Tuning a minibinder against GTP cyclohydrolase I

The binder covers an exposed strand edge on GTP cyclohydrolase I from Streptomyces lavendulae, together with the surfaces on either side. One side is a largely hydrophobic groove between the sheet and a helix, and the other mixes charged and nonpolar side chains beside a loop. Every structure and binding outcome here comes from computational prediction, not measurement.

Target sequence: MNRDGLSGLPTAMSRPTAISDHVAGDGELMIELAIPVRCLCAAHHQPYSGHAHIGYLPDNGRIAAPCHMSELVERLCRTPRTQQSLTRKLADTIADFLRPAGAGVLVRAEHSCMNGHGPIVITQTWWGSLSGMAPARRELLRLAHGPWHAMDMNLADGLGEAPGRPGEGRGAG

Starting binder, 64 residues: EEEEEEEEEEKIEKLIELGYKIAKLFLKNLGMEDSEIIIEVHKNYDKENGKPPSIYVRAVKKKN

The binder's helix lays I22, F26 and L30 into the groove, among target L29, L33, W126, M133 and L140. Its second strand runs beside the target's edge, presenting Y56 and R58 to target E32 and M30.

Round 1. The first mutations are E1S, at the free N-terminus, and F26W, where the phenylalanine rests against target L29, W126 and L140. Together they raise predicted affinity, and the variant becomes the working design. The binder shifts, and W26 trades target L140 for I31, I54, G55 and M133. The larger ring plausibly fills more of the groove, though its effect is not isolated.

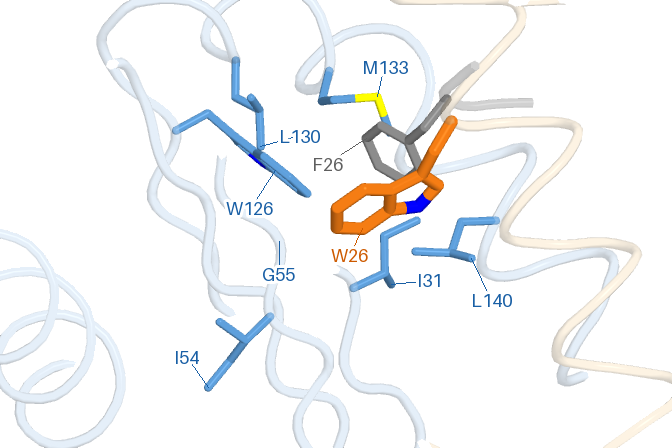
F26W, with the old side chain gray, the new one orange, and target residues including I31, I54 and W126 blue. Dashes in these pictures mark polar contacts in a single prediction; only those that persist from model to model count as bonds in the text.

Round 2. W26M replaces that tryptophan in the groove, and N29E changes a helix residue touching target M133. The calculation suggests better binding, so both are kept. In a shifted pose, M26 holds target L29, I31, W126 and M133 and adds A136, while E29 stays against target M133. A flexible hydrophobic chain may fit more easily than a rigid indole, but the glutamate could also contribute.

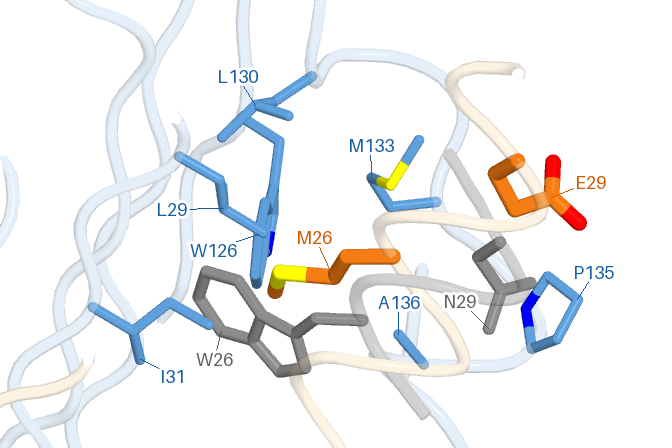
W26M and N29E with target L29, I31, W126 and M133.

Round 3. L15Q alters a helix leucine lying on target A34, and K61Q a loop lysine that grazes target D26 and G27. With these included, the binder is expected to fall far short of the working design. It cannot be placed reliably, so there are no new contacts to read. Making a hydrophobic contact polar is one possible cause.

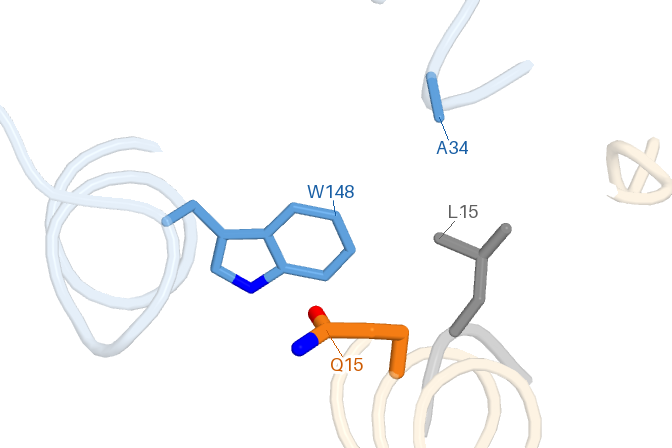
L15Q overlaid on the earlier pose, near target A34 and W148.

Round 4. M26Y changes the methionine in the groove, and L27I its neighbor on target L29. The modelled hold on the target loosens greatly, and no dependable pose emerges. Since position 26 has accommodated tryptophan, size alone is an unlikely explanation. Burying a hydroxyl could be costly, as could putting a β-branched residue in the helix.

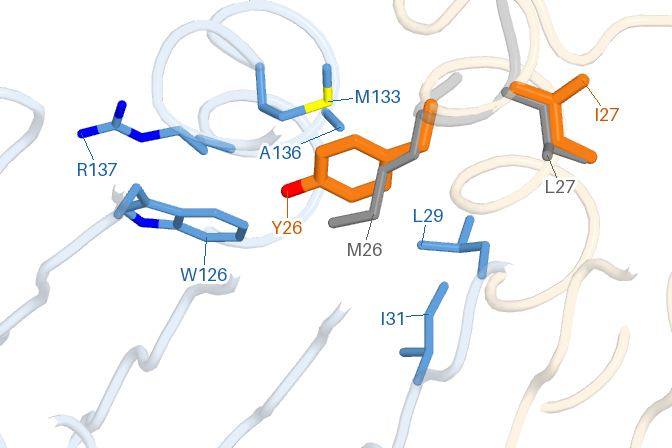
M26Y and L27I overlaid on the earlier pose, with target L29, I31 and W126.

Round 5. G19N adds a side chain where the helix just brushes target L33, and K21Q replaces a lysine salt-bridged to target E139. The model expects binding to fall sharply, and leaves the binder's placement uncertain. There may be no room for asparagine at that close approach, and the lost charge pair may matter too.

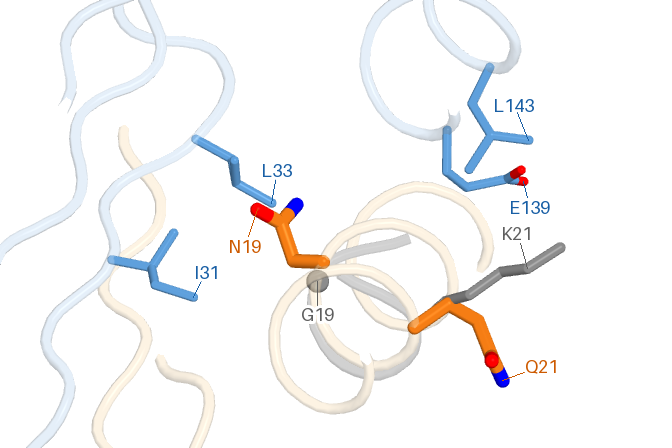
G19N and K21Q overlaid on the earlier pose, near target L33 and E139.

Round 6. L25R, P52A, Y56N and K63R come together. Binder L25 lies on target P135, A136 and E139, P52 on target H51, and Y56 on target M30 and P66, with a hydrogen bond to the A64 backbone; K63 has no steady partner. The set lowers predicted affinity substantially. The binder shifts, N56 exchanges the tyrosine's contacts for a hydrogen bond and packing with target E32, and A52 only skims target P36. R25 still reaches target A136 and E139. Lost nonpolar packing is a plausible cause.

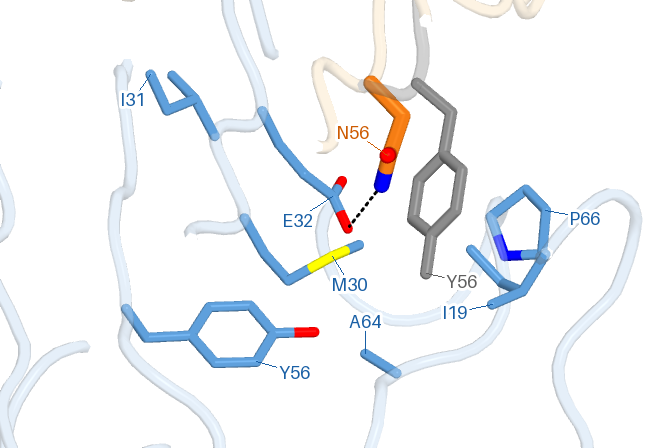
Y56N with target M30, E32, A64 and P66.

Round 7. Still on the round 2 design, the mutations are D46N, N49Y, P53V and Y56R. Binder D46 has no steady contact, N49 and P53 graze target R38 and A34 respectively, and Y56 sits on target M30 and P66. The prediction points to better binding, and all four are carried forward. The pose adjusts, with R56 forming a salt bridge to target E32 and hydrogen bonds to the A64 and A65 backbone. Binder Y49 lies against target R38, and A59 gains a backbone hydrogen bond with target E28. Any of these could contribute.

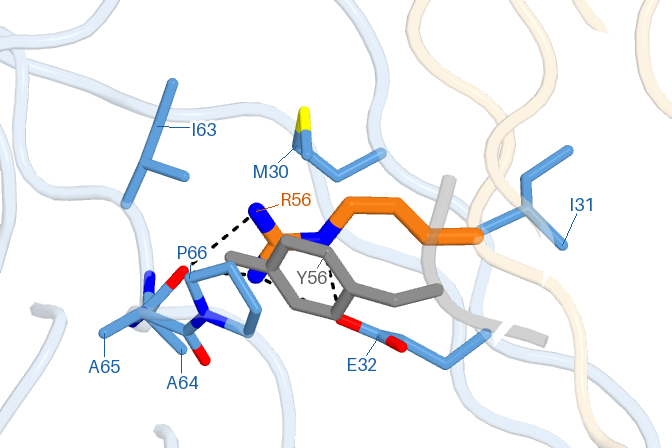
Y56R with target M30, E32, A64 and A65.

Round 8. L25N changes the leucine on target P135, A136 and E139, and Y49L the tyrosine on target R38. The variant is predicted to track the working design closely and is not adopted. N25 hydrogen-bonds to target E139, and L49 touches target P36 and R38. Both positions seem able to trade one kind of contact for another.

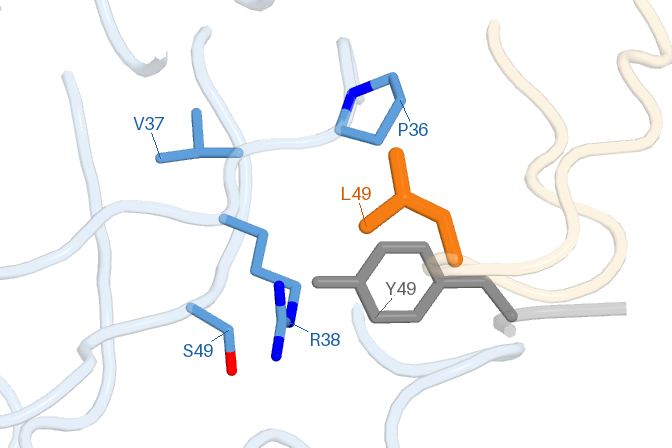
Y49L beside target P36 and R38.

Round 9. V57M and A59Y enlarge two strand residues that pair with the target's backbone and rest on its I31 and L29, respectively. The computed grip loosens markedly. In the shifted pose, M57 keeps its backbone bond but no longer packs against target I31, and Y59 loses the bond to target E28. The extra bulk probably keeps the strands from seating closely.

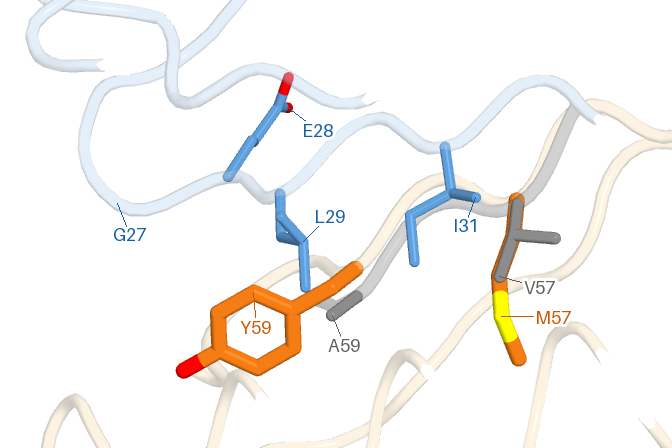
V57M and A59Y with target E28, L29 and I31.

Round 10. E10D changes a helix residue without a steady contact, and R56Y reverts the arginine paired with target E32. The model expects binding to hold, and the working design stays. Y56 covers target M30, E32 and P66, apparently making up for the lost polar bonds. That cautions against crediting round 7 to arginine alone.

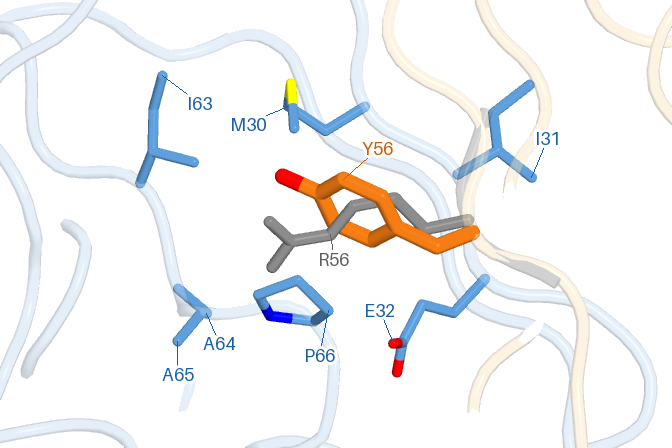
R56Y with target M30, E32 and P66.

Round 11. L27V shortens the leucine on target L29, and I55F replaces a residue that meets target L33 through both backbone and side chain. The pair cuts predicted affinity severely. The binder docks differently, with V27 on target M133 and R137, and F55 without a lasting partner. Either a poorer helix contact or an oversized strand residue could have upset the original arrangement.

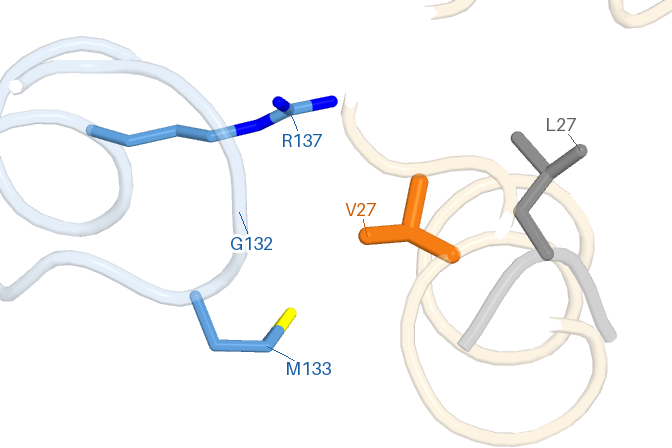
L27V near target M133 and R137, with the old binder overlaid on the new pose.

Round 12. E29G removes a side chain lying on target M133 and P135, and A59M lengthens the alanine on target L29. The calculation suggests much poorer binding. G29 hardly reaches target M133, and although M59 adds contacts with target G27 and E28, the binder shifts and its L27 leaves target L29. Glycine may weaken the helix, while methionine may crowd the junction of helix and strand.

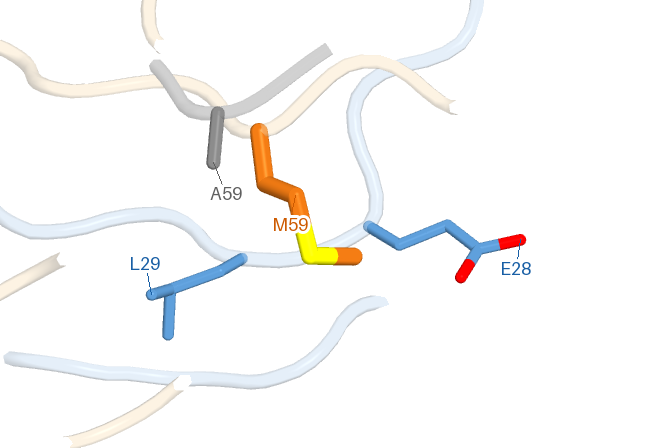
A59M beside target E28 and L29.

Round 13. A23I enlarges a helix alanine in light contact with target L29 and I31, and K61G replaces a lysine that packs and hydrogen-bonds with target E28. This binder is expected to underperform the working design. I23 now presses on both target residues, but binder V57 loses its packing on target I31, and G61 only brushes the target. The new contact seems to come at the expense of existing ones.

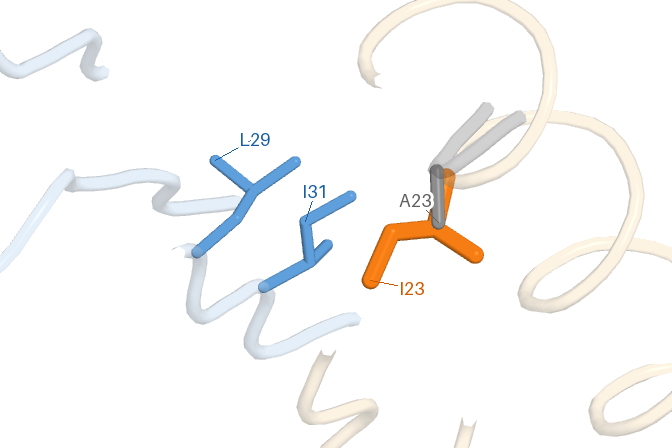
A23I with target L29 and I31.

Round 14. V41P changes a first-strand residue with no steady target contact, and P52E a proline on target P36. The predicted hold tightens, and both join the working design. E52 keeps the contact with target P36 and adds a salt bridge to R38, while P41 stays out of contact. The charge pair is the likeliest explanation, although proline could act through the binder's fold.

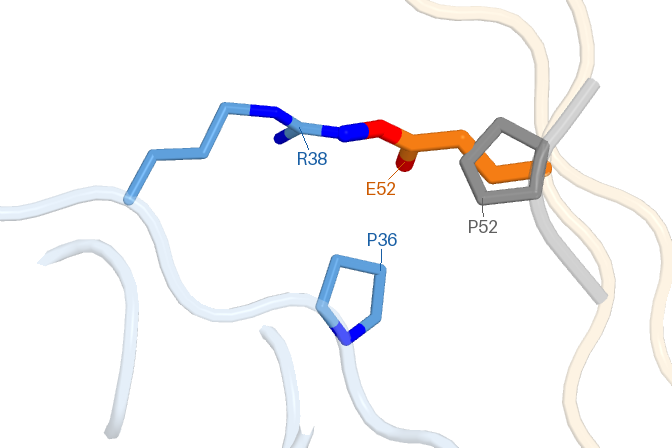
P52E with target P36 and R38.

Round 15. K21Q changes a lysine that now has no steady partner, and L27D the leucine on target L29. The model expects binding to drop steeply and finds no trustworthy pose. Aspartate is the stronger suspect, since it would put a charge against a hydrophobic side chain and is a poor helix former.

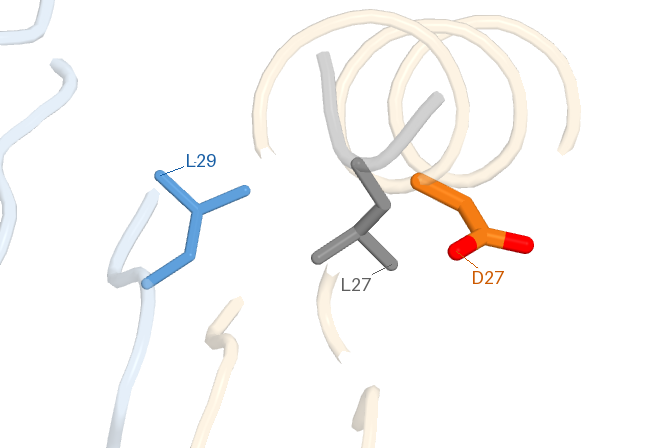
L27D overlaid on the earlier pose, beside target L29.

Round 16. H42L replaces a histidine on target P66, and I55V trims the isoleucine paired with target L33. They leave predicted affinity about unchanged, and neither is kept. Both new residues preserve the old contacts, including the backbone bond, which probably explains the tolerance.

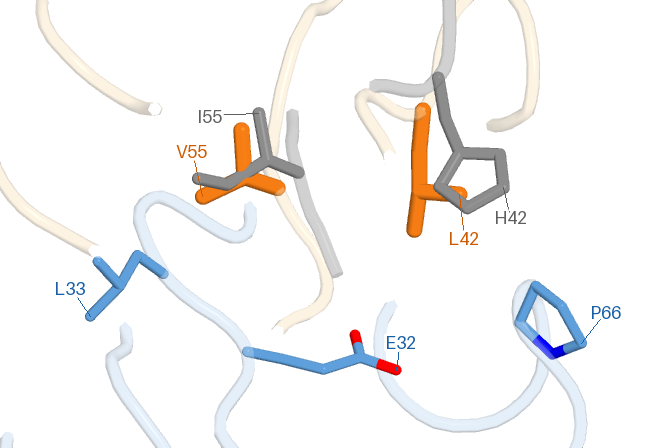
H42L and I55V with target E32, L33 and P66.

Round 17. H42L, against target P66, returns with L30W, which replaces a leucine nestled among target L57, L130 and M133. The prediction indicates far poorer binding. L42 keeps its contact, but W30 loses target L130, and binder A59 no longer packs against target L29. As H42L was tolerated in round 16, the likelier problem is an indole too large for this site.

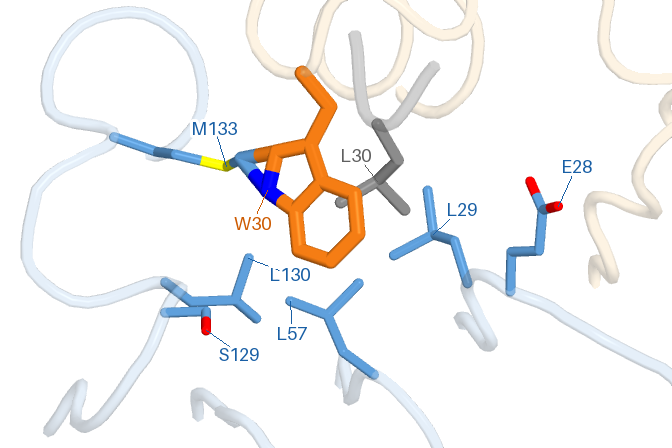
L30W among target L29, L57, L130 and M133.

Round 18. The mutations are L25H, L27F, E29R and R58K. Binder L25 touches target A136 and E139, and the other three touch target L29, M133 and M30, respectively. With all four, the binder is predicted to trail the working design by a wide margin. Most of those contacts survive, and R29 hydrogen-bonds to the backbone of target G132, yet binder A59 loses its bond to target E28 and its packing on L29. That end of the strand may be displaced, but the contacts do not single out a mutation.

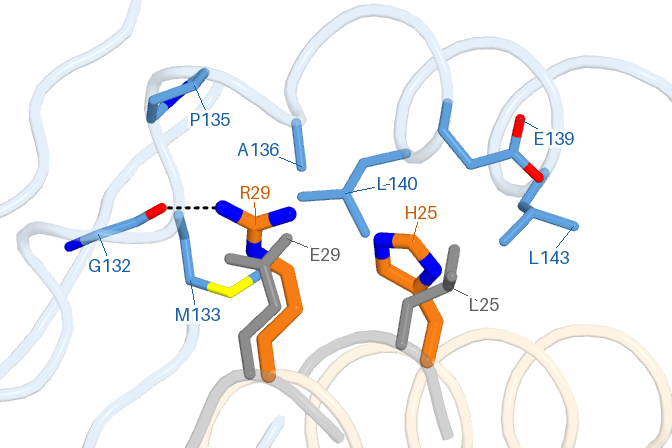
L25H and E29R with target G132, M133, E139 and L140.

The best design overall is the one from round 14, predicted to bind far better than the start. It carries E1S, F26M, N29E, V41P, D46N, N49Y, P52E, P53V and Y56R.

Final binder: SEEEEEEEEEKIEKLIELGYKIAKLMLKELGMEDSEIIIEPHKNYNKEYGKEVSIRVRAVKKKN

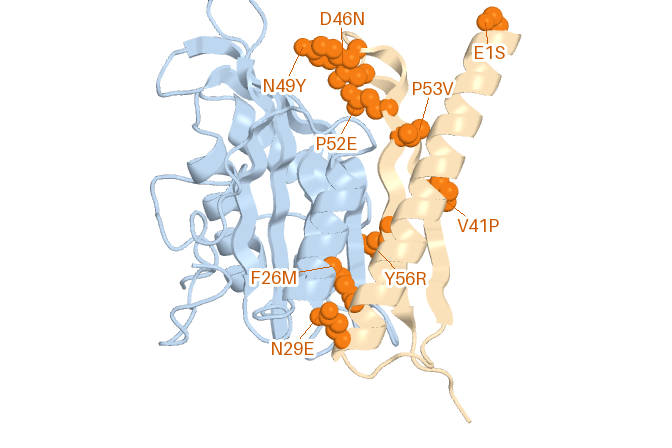
The final complex, with the target pale blue, the binder pale orange, and side chains that differ from the start as orange spheres.

The predictions favor a binder that extends the target's sheet and fills the adjoining groove with moderately sized hydrophobic side chains. Binder positions 55, 57 and 59 pair with the backbone of target L33, I31, L29 and E28, and do best with compact residues: isoleucine or valine at 55, valine at 57 and alanine at 59. On the binder's helix, I22, M26, L27 and L30 supply the hydrophobic face, with small residues at 19 and 23.

The periphery looks more permissive. The predictions favor glutamate at binder position 52, opposite target R38, and either arginine or tyrosine at 56, long enough to span target M30, E32 and P66. Binder positions 25, 42 and 49 each accept some substitution. The changes to avoid appear to be polar residues at 15 or 27, other replacements for L27, and added bulk at 19, 23, 30, 55, 57 or 59. Because the mutations came in groups, these preferences remain inferences, but added contacts repeatedly fail to improve predicted binding when the packing around target L29 and I31 is disturbed.